The target was a non-heme iron oxygenase ferredoxin subunit from Chloroflexota, with the sequence: MKANEFRPAQLKPGQVTRLHVDGEPVAVYNVDGVFFATHDHCTHARGPLSEGRLDGKKIICPWHDSCFDVTDGSVLCGPARKPVKTYQVTVAGEIARVE

The starting binder was an antibody Fv, numbered sequentially along each chain: VH: QVQLQESGPGLVKPSETLSLTCTVSGGFGPYRSVFWGWIRQPPGKGLEWIGSISQSGSTNYNPSLKSRVTISVDTSKNQFSLKMNSMTAADTAVYYCARQAGYSLDSGGGYYPVDFYYWGQGTLVTVSS VL: QSALTQPPSVSGAPGQRVAISCTGSSANIRDLVELHWYQQLPRTAPKLLIYGNEPDDSGVPDRFSGSQSGTSASLVITGLQPEDEADYFCQSYDISLNVVVFGTGTKVTVL

Computed backbone of the complex, before any changes:
């Protein structure tokens, strides 16, 4: 299985995992059965979003509590001020791919 | 908004035990990448890390203080605490609690503490007879 | 025991450039462990100012910057302002001893 792929059955609703897209760390979120992906680094201090808390569509960075909407990468709460990059998730059978 | 507040006595007699509690509001956890720390600062002097505790209760202490320090966490109360035995005049300081970021290793090698972002206001503890 | 040594004081006039060094032993602090910088205004708790070698994007003025090479780091303040008068501490982590290390602290005085 490639670095930018994951098994949807292994990522339960409300869970977050981390993978790589072209060498960049990417967080993948299951929001009520729908998968979204953002760059893993918080735009404030590069804290690992995949280690944070997912609350609905909101990911809260574990370091300084910046938070983002995982569906579009927008900042919902500071100290971060810039959005995170988003990625596309394509599910095909037992494998999903992030690009 | 995350807030930390120290509580405990401001005056301790020599040889007695200091007991401080830090109450956290607005973001206690659980996070794998967060530690809870105690730092002290004698008046007019620098910062000295006392120790840190993970969300799971794993502790890490300043070696010069380790023999007389115990840090604990109570996740049901959103609190963590410091006990320091055998206090002396040299232990007079402002005591801070702080929330500490932890850095995760991509290879699955674990976490280690990094920076302190949220600090309590500090509480002066004076050791005098 | 691990140590991070800073000059006790640095001074400058408004608008000047000042630099604060932070130096560790190579045996205690690895090149790969980033240093952080804190500003402490009088009678307040320290505030994280620089994470690693970079100012953050969210409220630290551009005049603050950090750099690190080997076991040495520097905090640089360009265009010094009166409100920059404070104590500054570096902080890192000694992997071999598994301990947090604060620098000895530097008082910046604005003339």
């Amino acid at each position: 299985m490639k670095a930018n792929e994951f098994r949807p059955a292994q990522l339960k609703p409300g869970q977050v995992t981390r993978l790589h897209v072209d060498g960049e760390p990417v967080a993948v979120y299951n929001v009520d059965g729908v998968f979204f992906a953002t760059h893993d680094h918080c735009t404030h201090a590069r804290g690992p979003l995949s280690e944070g808390r997912l609350d609905g569509k909101k990911i809260i960075c574990p370091w300084h509590d910046s938070c983002f909407d995982v569906t579009d990468g927008s900042v919902l709460c500071g100290p971060a001020r810039k959005p995170v990059k988003t990625y596309q998730v394509t599910v095909a059978g037992e494998i999903a791919r992030v690009e | 908004q995350v807030q930390l507040q120290e509580s405990g006595p401001g005056l301790v007699k020599p040889s007695e035990t200091l007991s401080l509690t830090c109450t956290v509001s607005g973001g206690f956890g659980p996070y794998r990448s967060v530690f809870w720390g105690w730092i002290r600062q004698p008046p007019g002097k620098g910062l000295e890390w006392i120790g840190s505790i993970s969300q799971s209760g794993s502790t890490n202490y300043n070696p010069s203080l380790k023999s007389r320090v115990t840090i604990s966490v109570d996740t049901s109360k959103n609190q963590f605490s410091l006990k320091m035995n055998s206090m002396t005049a040299a232990d007079t300081a402002v005591y801070y609690c702080a929330r500490q970021a932890g850095y995760s290793l991509d290879s699955g090698g674990g976490y280690y503490p990094v920076d302190f972002y949220y600090w309590g206001q500090g509480t002066l503890v004076t050791v005098s007879s | 025991q691990s140590a991070l040594t800073q000059p006790p004081s640095v001074s400058g006039a408004p608008g000047q450039r000042v630099a604060i060094s932070c130096t560790g032993s190579s045996a205690n602090i690895r090149d790969l462990v980033e240093l952080h910088w804190y500003q402490q205004l009088p009678r307040t708790a320290p505030k994280l100012l620089i994470y690693g070698n970079e100012p953050d994007d969210s409220g630290v003025p551009d005049r603050f910057s950090g750099s690190q090479s080997g076991t040495s780091a520097s905090l640089v303040i360009t265009g010094l302002q009166p409100e920059d008068e404070a104590d500054y501490f570096c902080q890192s982590y000694d992997i071999s001893l598994n301990v947090v290390v604060f620098g000895t602290g530097t008082k910046v005085t604005v003339l």

All structures were predicted, and every binding outcome was inferred from them rather than measured.

The first mutant combined heavy Y31I, heavy G102L and light S58Y, which lowered predicted affinity relative to the starting design, the initial reference. Heavy Y31 had rested against target G52, R53 and P62, the heavy G102 backbone had hydrogen-bonded to target W63, and light S58 had been peripheral. The mutant could not be placed reliably on the target, so the responsible mutation was unclear.

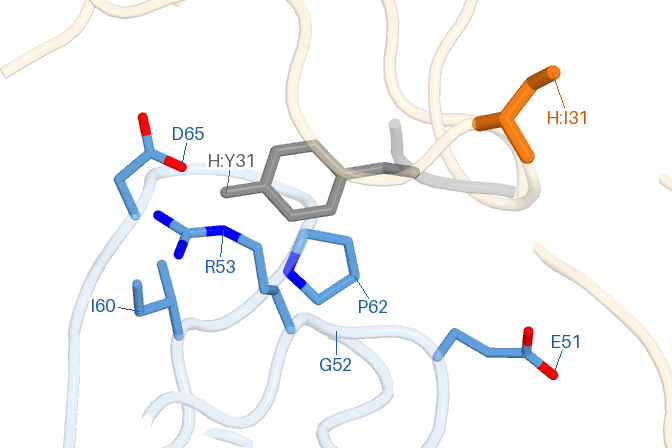
Heavy Y31I is overlaid on the reference pose near target G52, R53 and P62, with the old side chain gray, the new one orange and target residues blue. Each close-up shows one of several predicted models, with close polar atoms joined by dashes; some don't hold up in repeat predictions, and the text doesn't count them.

The variant carrying heavy A101F, heavy Y117W and light Y51D was predicted to be affinity-reducing. The original residues had packed against target W63, H64 and A45, respectively. No dependable binding geometry emerged; crowding by the larger rings and the loss of a framework tyrosine were both plausible causes.

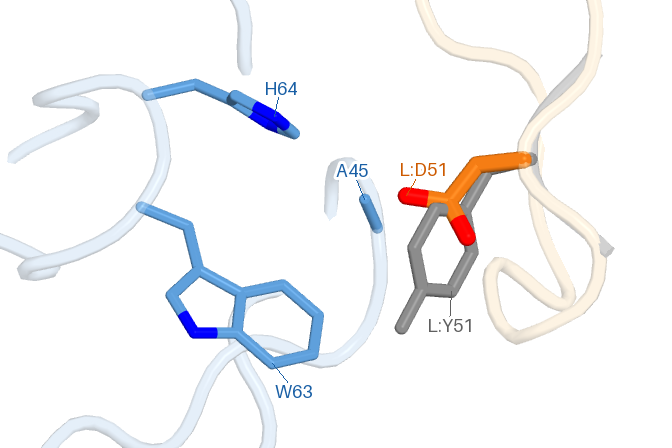
Light Y51D is overlaid on the reference pose beside target A45, W63 and H64.

Heavy S104R with heavy Y118S made for a worse predicted binder. Heavy S104 had only grazed target E51, whereas heavy Y118 had both packed against and hydrogen-bonded to target H64 and D65. Serine would struggle to span that distance, although the modelled complex was too uncertain to confirm this explanation.

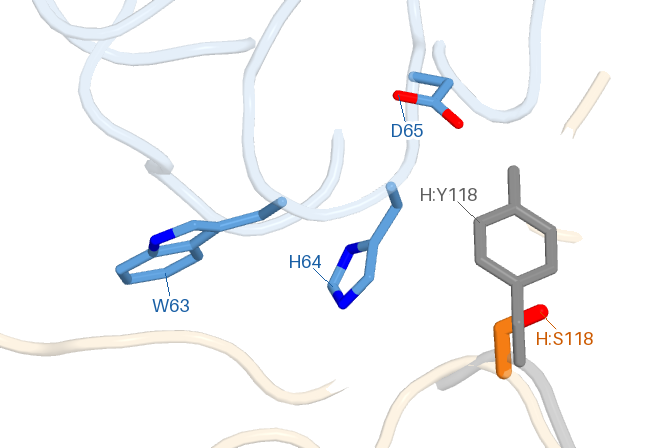
Heavy Y118S is overlaid on the reference pose beside target W63, H64 and D65.

Heavy S104K and D106E, both in CDR-H3, left predicted affinity about unchanged, and the reference was retained. Glutamate preserved the salt bridge that aspartate had made with target R18, but the lysine brought a positive charge near that same arginine. Packing of heavy V34 against target P62 and of heavy Y118 against target H64 was lost without an evident net cost.

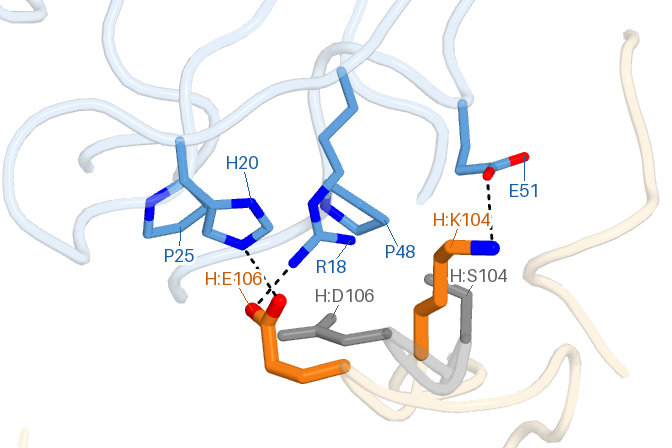
Heavy S104K and D106E are shown with target R18 and E51.

The pairing of heavy G102A and Y112R was an affinity-enhancing change in the predictions, and it became the reference. Alanine kept the backbone hydrogen bond to target W63, while heavy position 112 made no consistent target contact before or after. The contacts therefore did not explain the gain. Alanine may have stiffened CDR-H3, but its effect was not separated from that of the arginine.

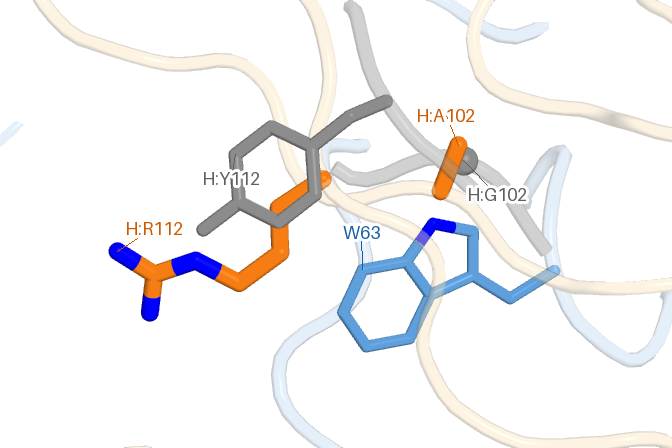
Heavy G102A and Y112R are shown with target W63.

Light D56M, in CDR-L2, made for a far better predicted binder and was carried forward. Aspartate had hydrogen-bonded to and packed against target H44. Methionine bonded to H44 through its backbone and lay against both H44 and H64, suggesting that a long, flexible, nonpolar side chain suited this histidine pair. Elsewhere, heavy Y31 gained a hydrogen bond to target D65 and heavy R32 a backbone bond with target E51, although light E34 lost its salt bridge to target R46.

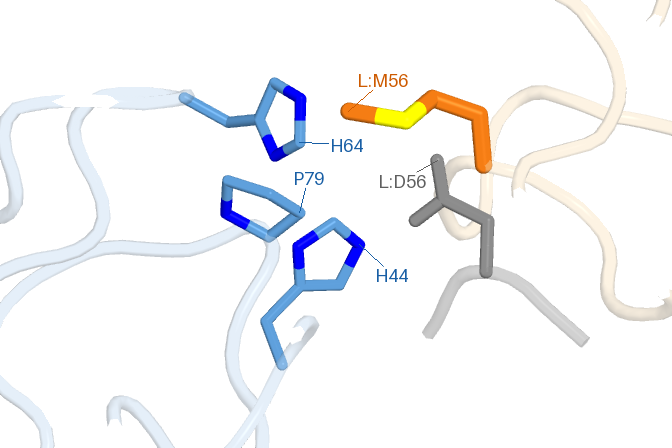
Light D56M is shown with target H44, H64 and P79.

Heavy A101P sharply lowered predicted affinity. Alanine had packed against target W63, and proline reached target H64 as well, but the newly acquired hydrogen bonds of heavy Y31 and R32 disappeared. Proline restricts the backbone and lacks an amide hydrogen, so it may have altered CDR-H3 enough to disturb the neighbouring CDR-H1.

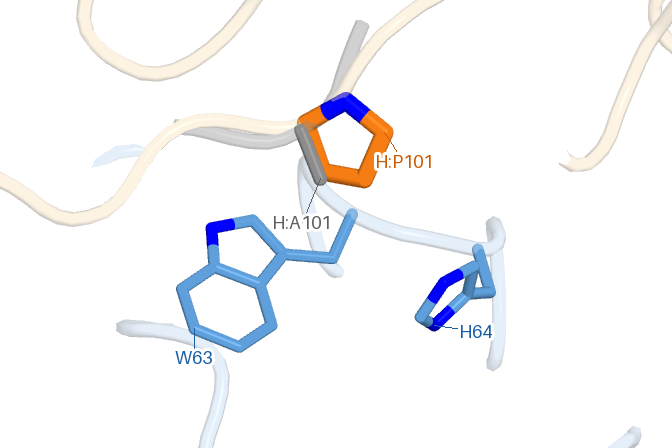
Heavy A101P is shown with target W63 and H64.

The heavy S33T, A102S and Y118D variant was predicted to be strongly affinity-reducing. In the reference, these positions had engaged target E51, W63 and D65, respectively; the mutant had no trustworthy placement. Replacing the tyrosine beside D65 with another carboxylate could have caused repulsion, though the two milder mutations may also have contributed.

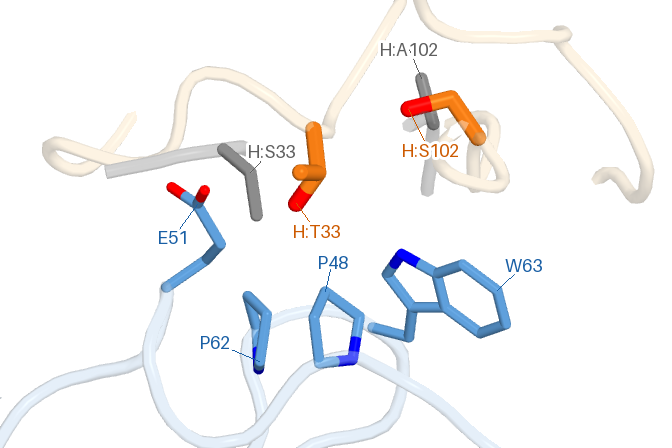
Heavy S33T and A102S are shown with target E51, P62 and W63.

Light M56V made for a far worse binder in the predictions. The backbone hydrogen bond to target H44 survived, but packing against both H44 and H64 was lost. Nonpolar character alone thus appeared insufficient, probably because the short, branched valine lacked the reach of methionine.

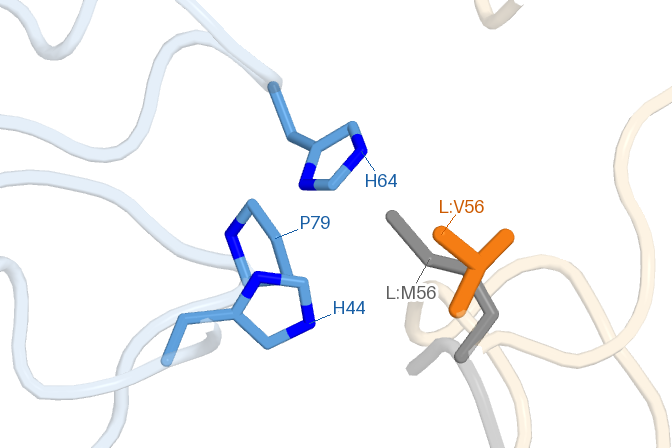
Light M56V is shown with target H44, H64 and P79.

Together, heavy S33K, A102G and Y103D lowered predicted affinity. Lysine kept the packing against target E51 and formed a backbone hydrogen bond with it. Around target W63, however, glycine lost the backbone bond, aspartate did not replace the tyrosine's packing, and heavy V114 also lost contact. A looser hold on this tryptophan was the likely cause, though no single mutation could be blamed.

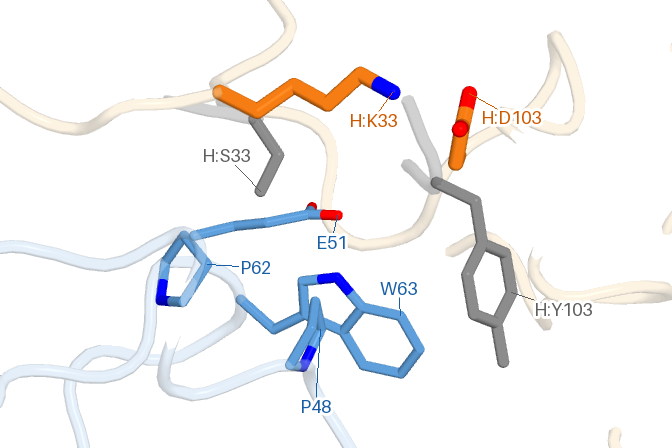
Heavy S33K and Y103D are shown with target E51, P62 and W63.

Combining heavy Y103R, D115N and Y118W was a strongly affinity-reducing change as modelled. Arginine only brushed target W63, where tyrosine had packed, and asparagine lost the aspartate's hydrogen bond and packing with target H64. Tryptophan settled against H64 instead of bonding to target D65. The binder also shifted and shed CDR-H1 contacts, so the damage extended beyond the mutated loop.

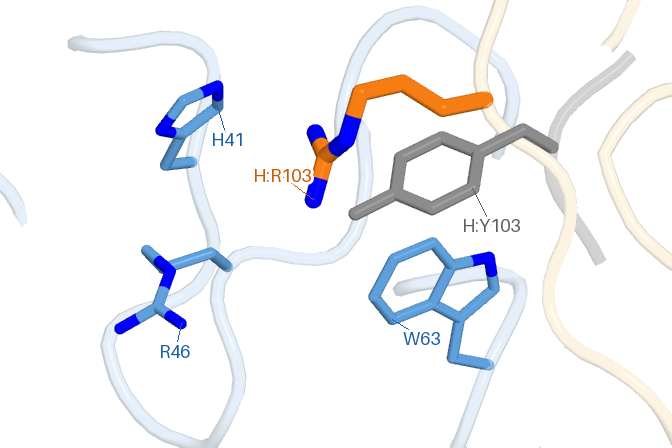
Heavy Y103R is shown with target H41, R46 and W63.

Heavy Y117Q with light M56H made for a far worse predicted binder. Both original residues had lain against target H64, and the methionine against target H44 too. The mutant's position on the target was unresolved, but changing two neighbours of H64 at once may have left that histidine poorly supported.

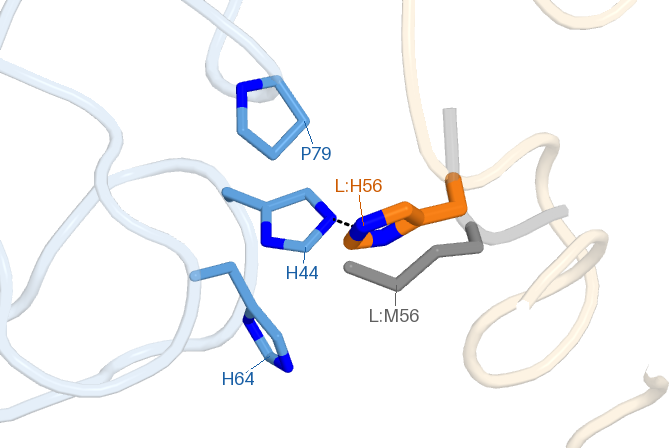
Light M56H is shown with target H44, H64 and P79.

Pairing light M56H with heavy G108D lowered predicted affinity. Neither residue at heavy position 108 engaged the target consistently. Histidine kept the contacts with target H44 and added a hydrogen bond, but no longer packed against target H64. In CDR-H1, heavy S33 and V34 gained contacts while heavy Y31 and R32 lost hydrogen bonds. The result fitted a preference for spanning both histidines, although an effect of G108D could not be excluded.

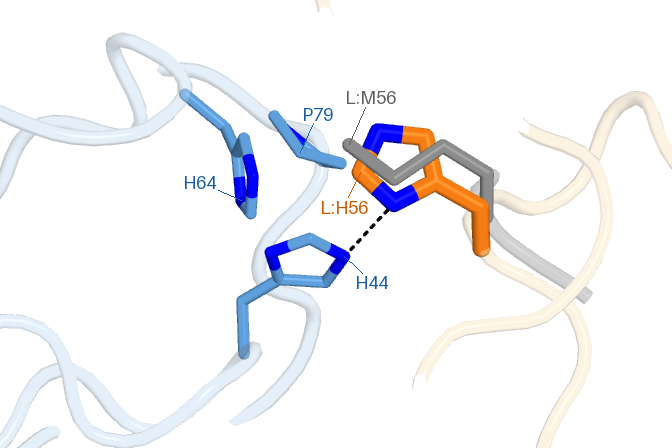
Light M56H is shown in this mutant beside target H44, H64 and P79.

The heavy R99H and A101V variant was computed to be strongly affinity-reducing. Arginine had formed a salt bridge with target D65 and a hydrogen bond to the target P62 backbone; the shorter, mostly neutral histidine made neither. Valine still packed against target W63, but heavy A102 and Y31 lost their hydrogen bonds to W63 and D65. Removal of the arginine offered the simplest explanation, though it was not tested alone.

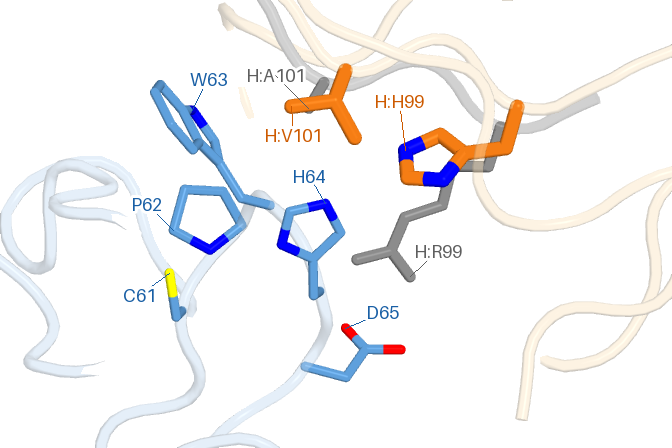
Heavy R99H and A101V are shown with target P62, W63 and D65.

Heavy Y103R on its own made for a worse predicted binder. Like tyrosine, arginine packed against target W63. Some contacts formed elsewhere, but heavy Y31 lost its interactions with target R53 and D65, and heavy R32 its backbone bond with target E51. A flexible, charged side chain may have seated the binder less well than the aromatic ring.

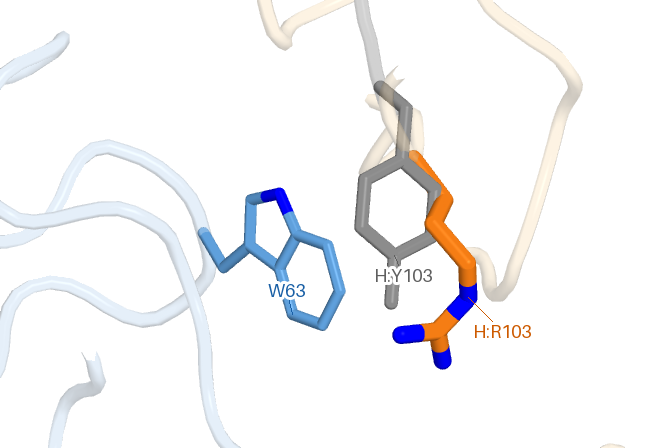
Heavy Y103R is shown with target W63.

Heavy Y103F, which removed only a hydroxyl group, lowered predicted affinity. The ring still lay against target W63, while heavy R99 gained a hydrogen bond to the W63 backbone and light D57 met target P79. These contacts did not account for the decline, which nonetheless suggested that an aromatic ring was not the whole requirement.

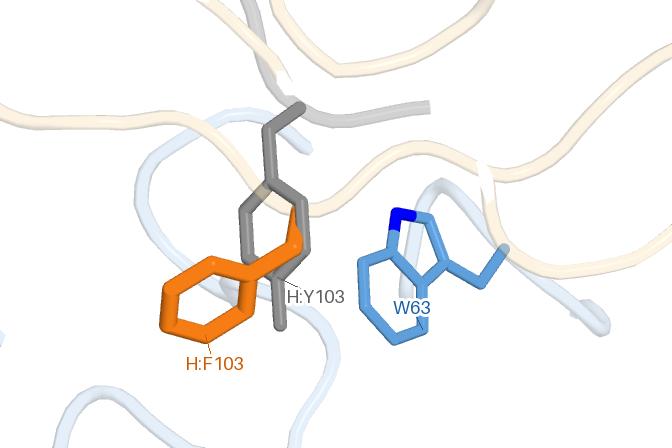
Heavy Y103F is shown with target W63.

Heavy Y118E was a strongly affinity-reducing change in the predictions. Tyrosine had packed against and hydrogen-bonded to target D65, and with glutamate no credible arrangement of the complex was obtained. Loss of the ring and hydroxyl, compounded by repulsion between carboxylates, would fit this result and the earlier mutants at this position, all of which lacked the tyrosine and were predicted to bind less well.

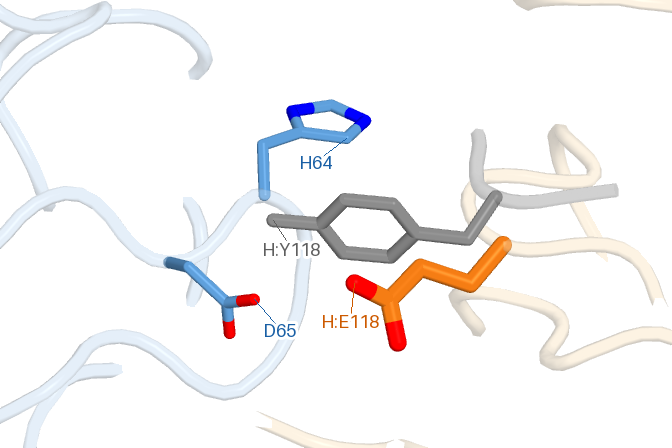
Heavy Y118E is shown with target H64 and D65.

Heavy L105D, D106E and Y111W made for a better predicted binder, which became the reference. None of these positions had held a consistent target contact in the preceding reference, although heavy D106 and Y111 had done so at the start. Of the new residues only E106 engaged, bonding through its backbone to target R18 despite lying near the like charge of target E51. Heavy S33 and S104 gained hydrogen bonds to E51, and heavy R99 to the target W63 backbone. The benefit may therefore have come from resettling the loops, with no one mutation identifiable as its source.

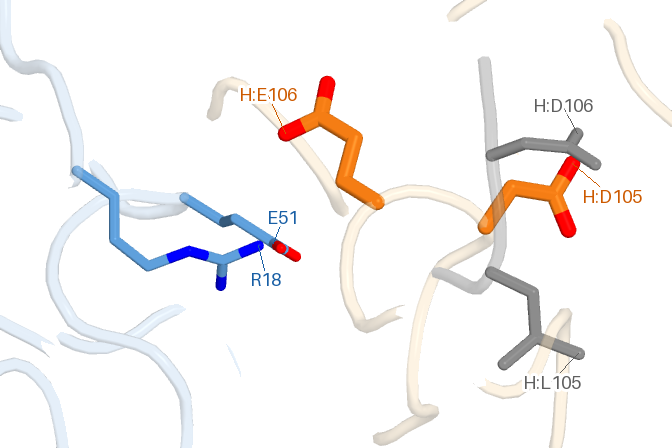
Heavy D106E and L105D are shown with target R18 and E51, with the previous binder overlaid on the new pose.

This mutant was the best design overall, with a confidently modelled interface and far better predicted binding than the start. It carried heavy G102A, L105D, D106E, Y111W and Y112R together with light D56M, giving the sequence: VH: QVQLQESGPGLVKPSETLSLTCTVSGGFGPYRSVFWGWIRQPPGKGLEWIGSISQSGSTNYNPSLKSRVTISVDTSKNQFSLKMNSMTAADTAVYYCARQAAYSDESGGGWRPVDFYYWGQGTLVTVSS VL: QSALTQPPSVSGAPGQRVAISCTGSSANIRDLVELHWYQQLPRTAPKLLIYGNEPMDSGVPDRFSGSQSGTSASLVITGLQPEDEADYFCQSYDISLNVVVFGTGTKVTVL

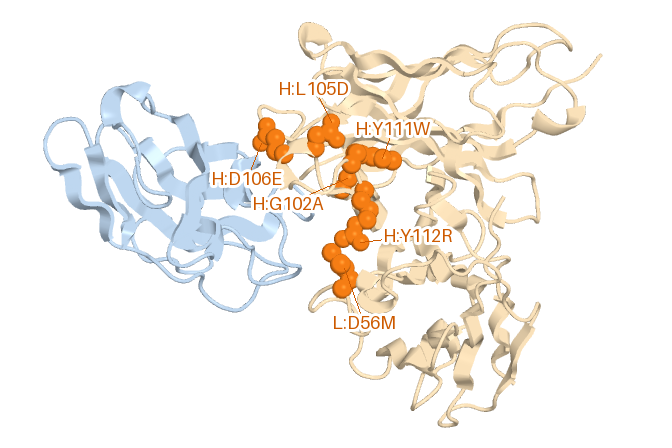
The whole final complex is shown with the target pale blue, the binder pale orange and the side chains that differ from the start as orange spheres.

Taken together, the predictions favored a binder that enclosed target P62 to D65 and the nearby H44. The clearest single gain came at light position 56, where a long, flexible, nonpolar methionine reached both target H44 and H64. Heavy D115, heavy Y117 and light Y51 completed the surroundings of H64. Target W63 was best served by small residues at heavy positions 101 and 102, both alanine in the best design, and by tyrosine at heavy position 103. Target D65 was matched by the positive charge of heavy R99 and the hydrogen-bonding tyrosines at heavy positions 31 and 118. Target E51 was held by the CDR-H1 backbone and the small polar residues heavy S33 and S104.

The predictions disfavored an acidic residue at heavy position 118, proline at heavy position 101, a short side chain at light position 56 and every tested replacement of heavy Y103, even phenylalanine. Mutants that replaced heavy Y31, R99, D115 or Y117 also fared poorly, though always alongside other mutations. The tolerated changes lay largely in the less engaged stretch of CDR-H3, so the predictions favored varying that segment while preserving the contacts around target W63, H64 and D65.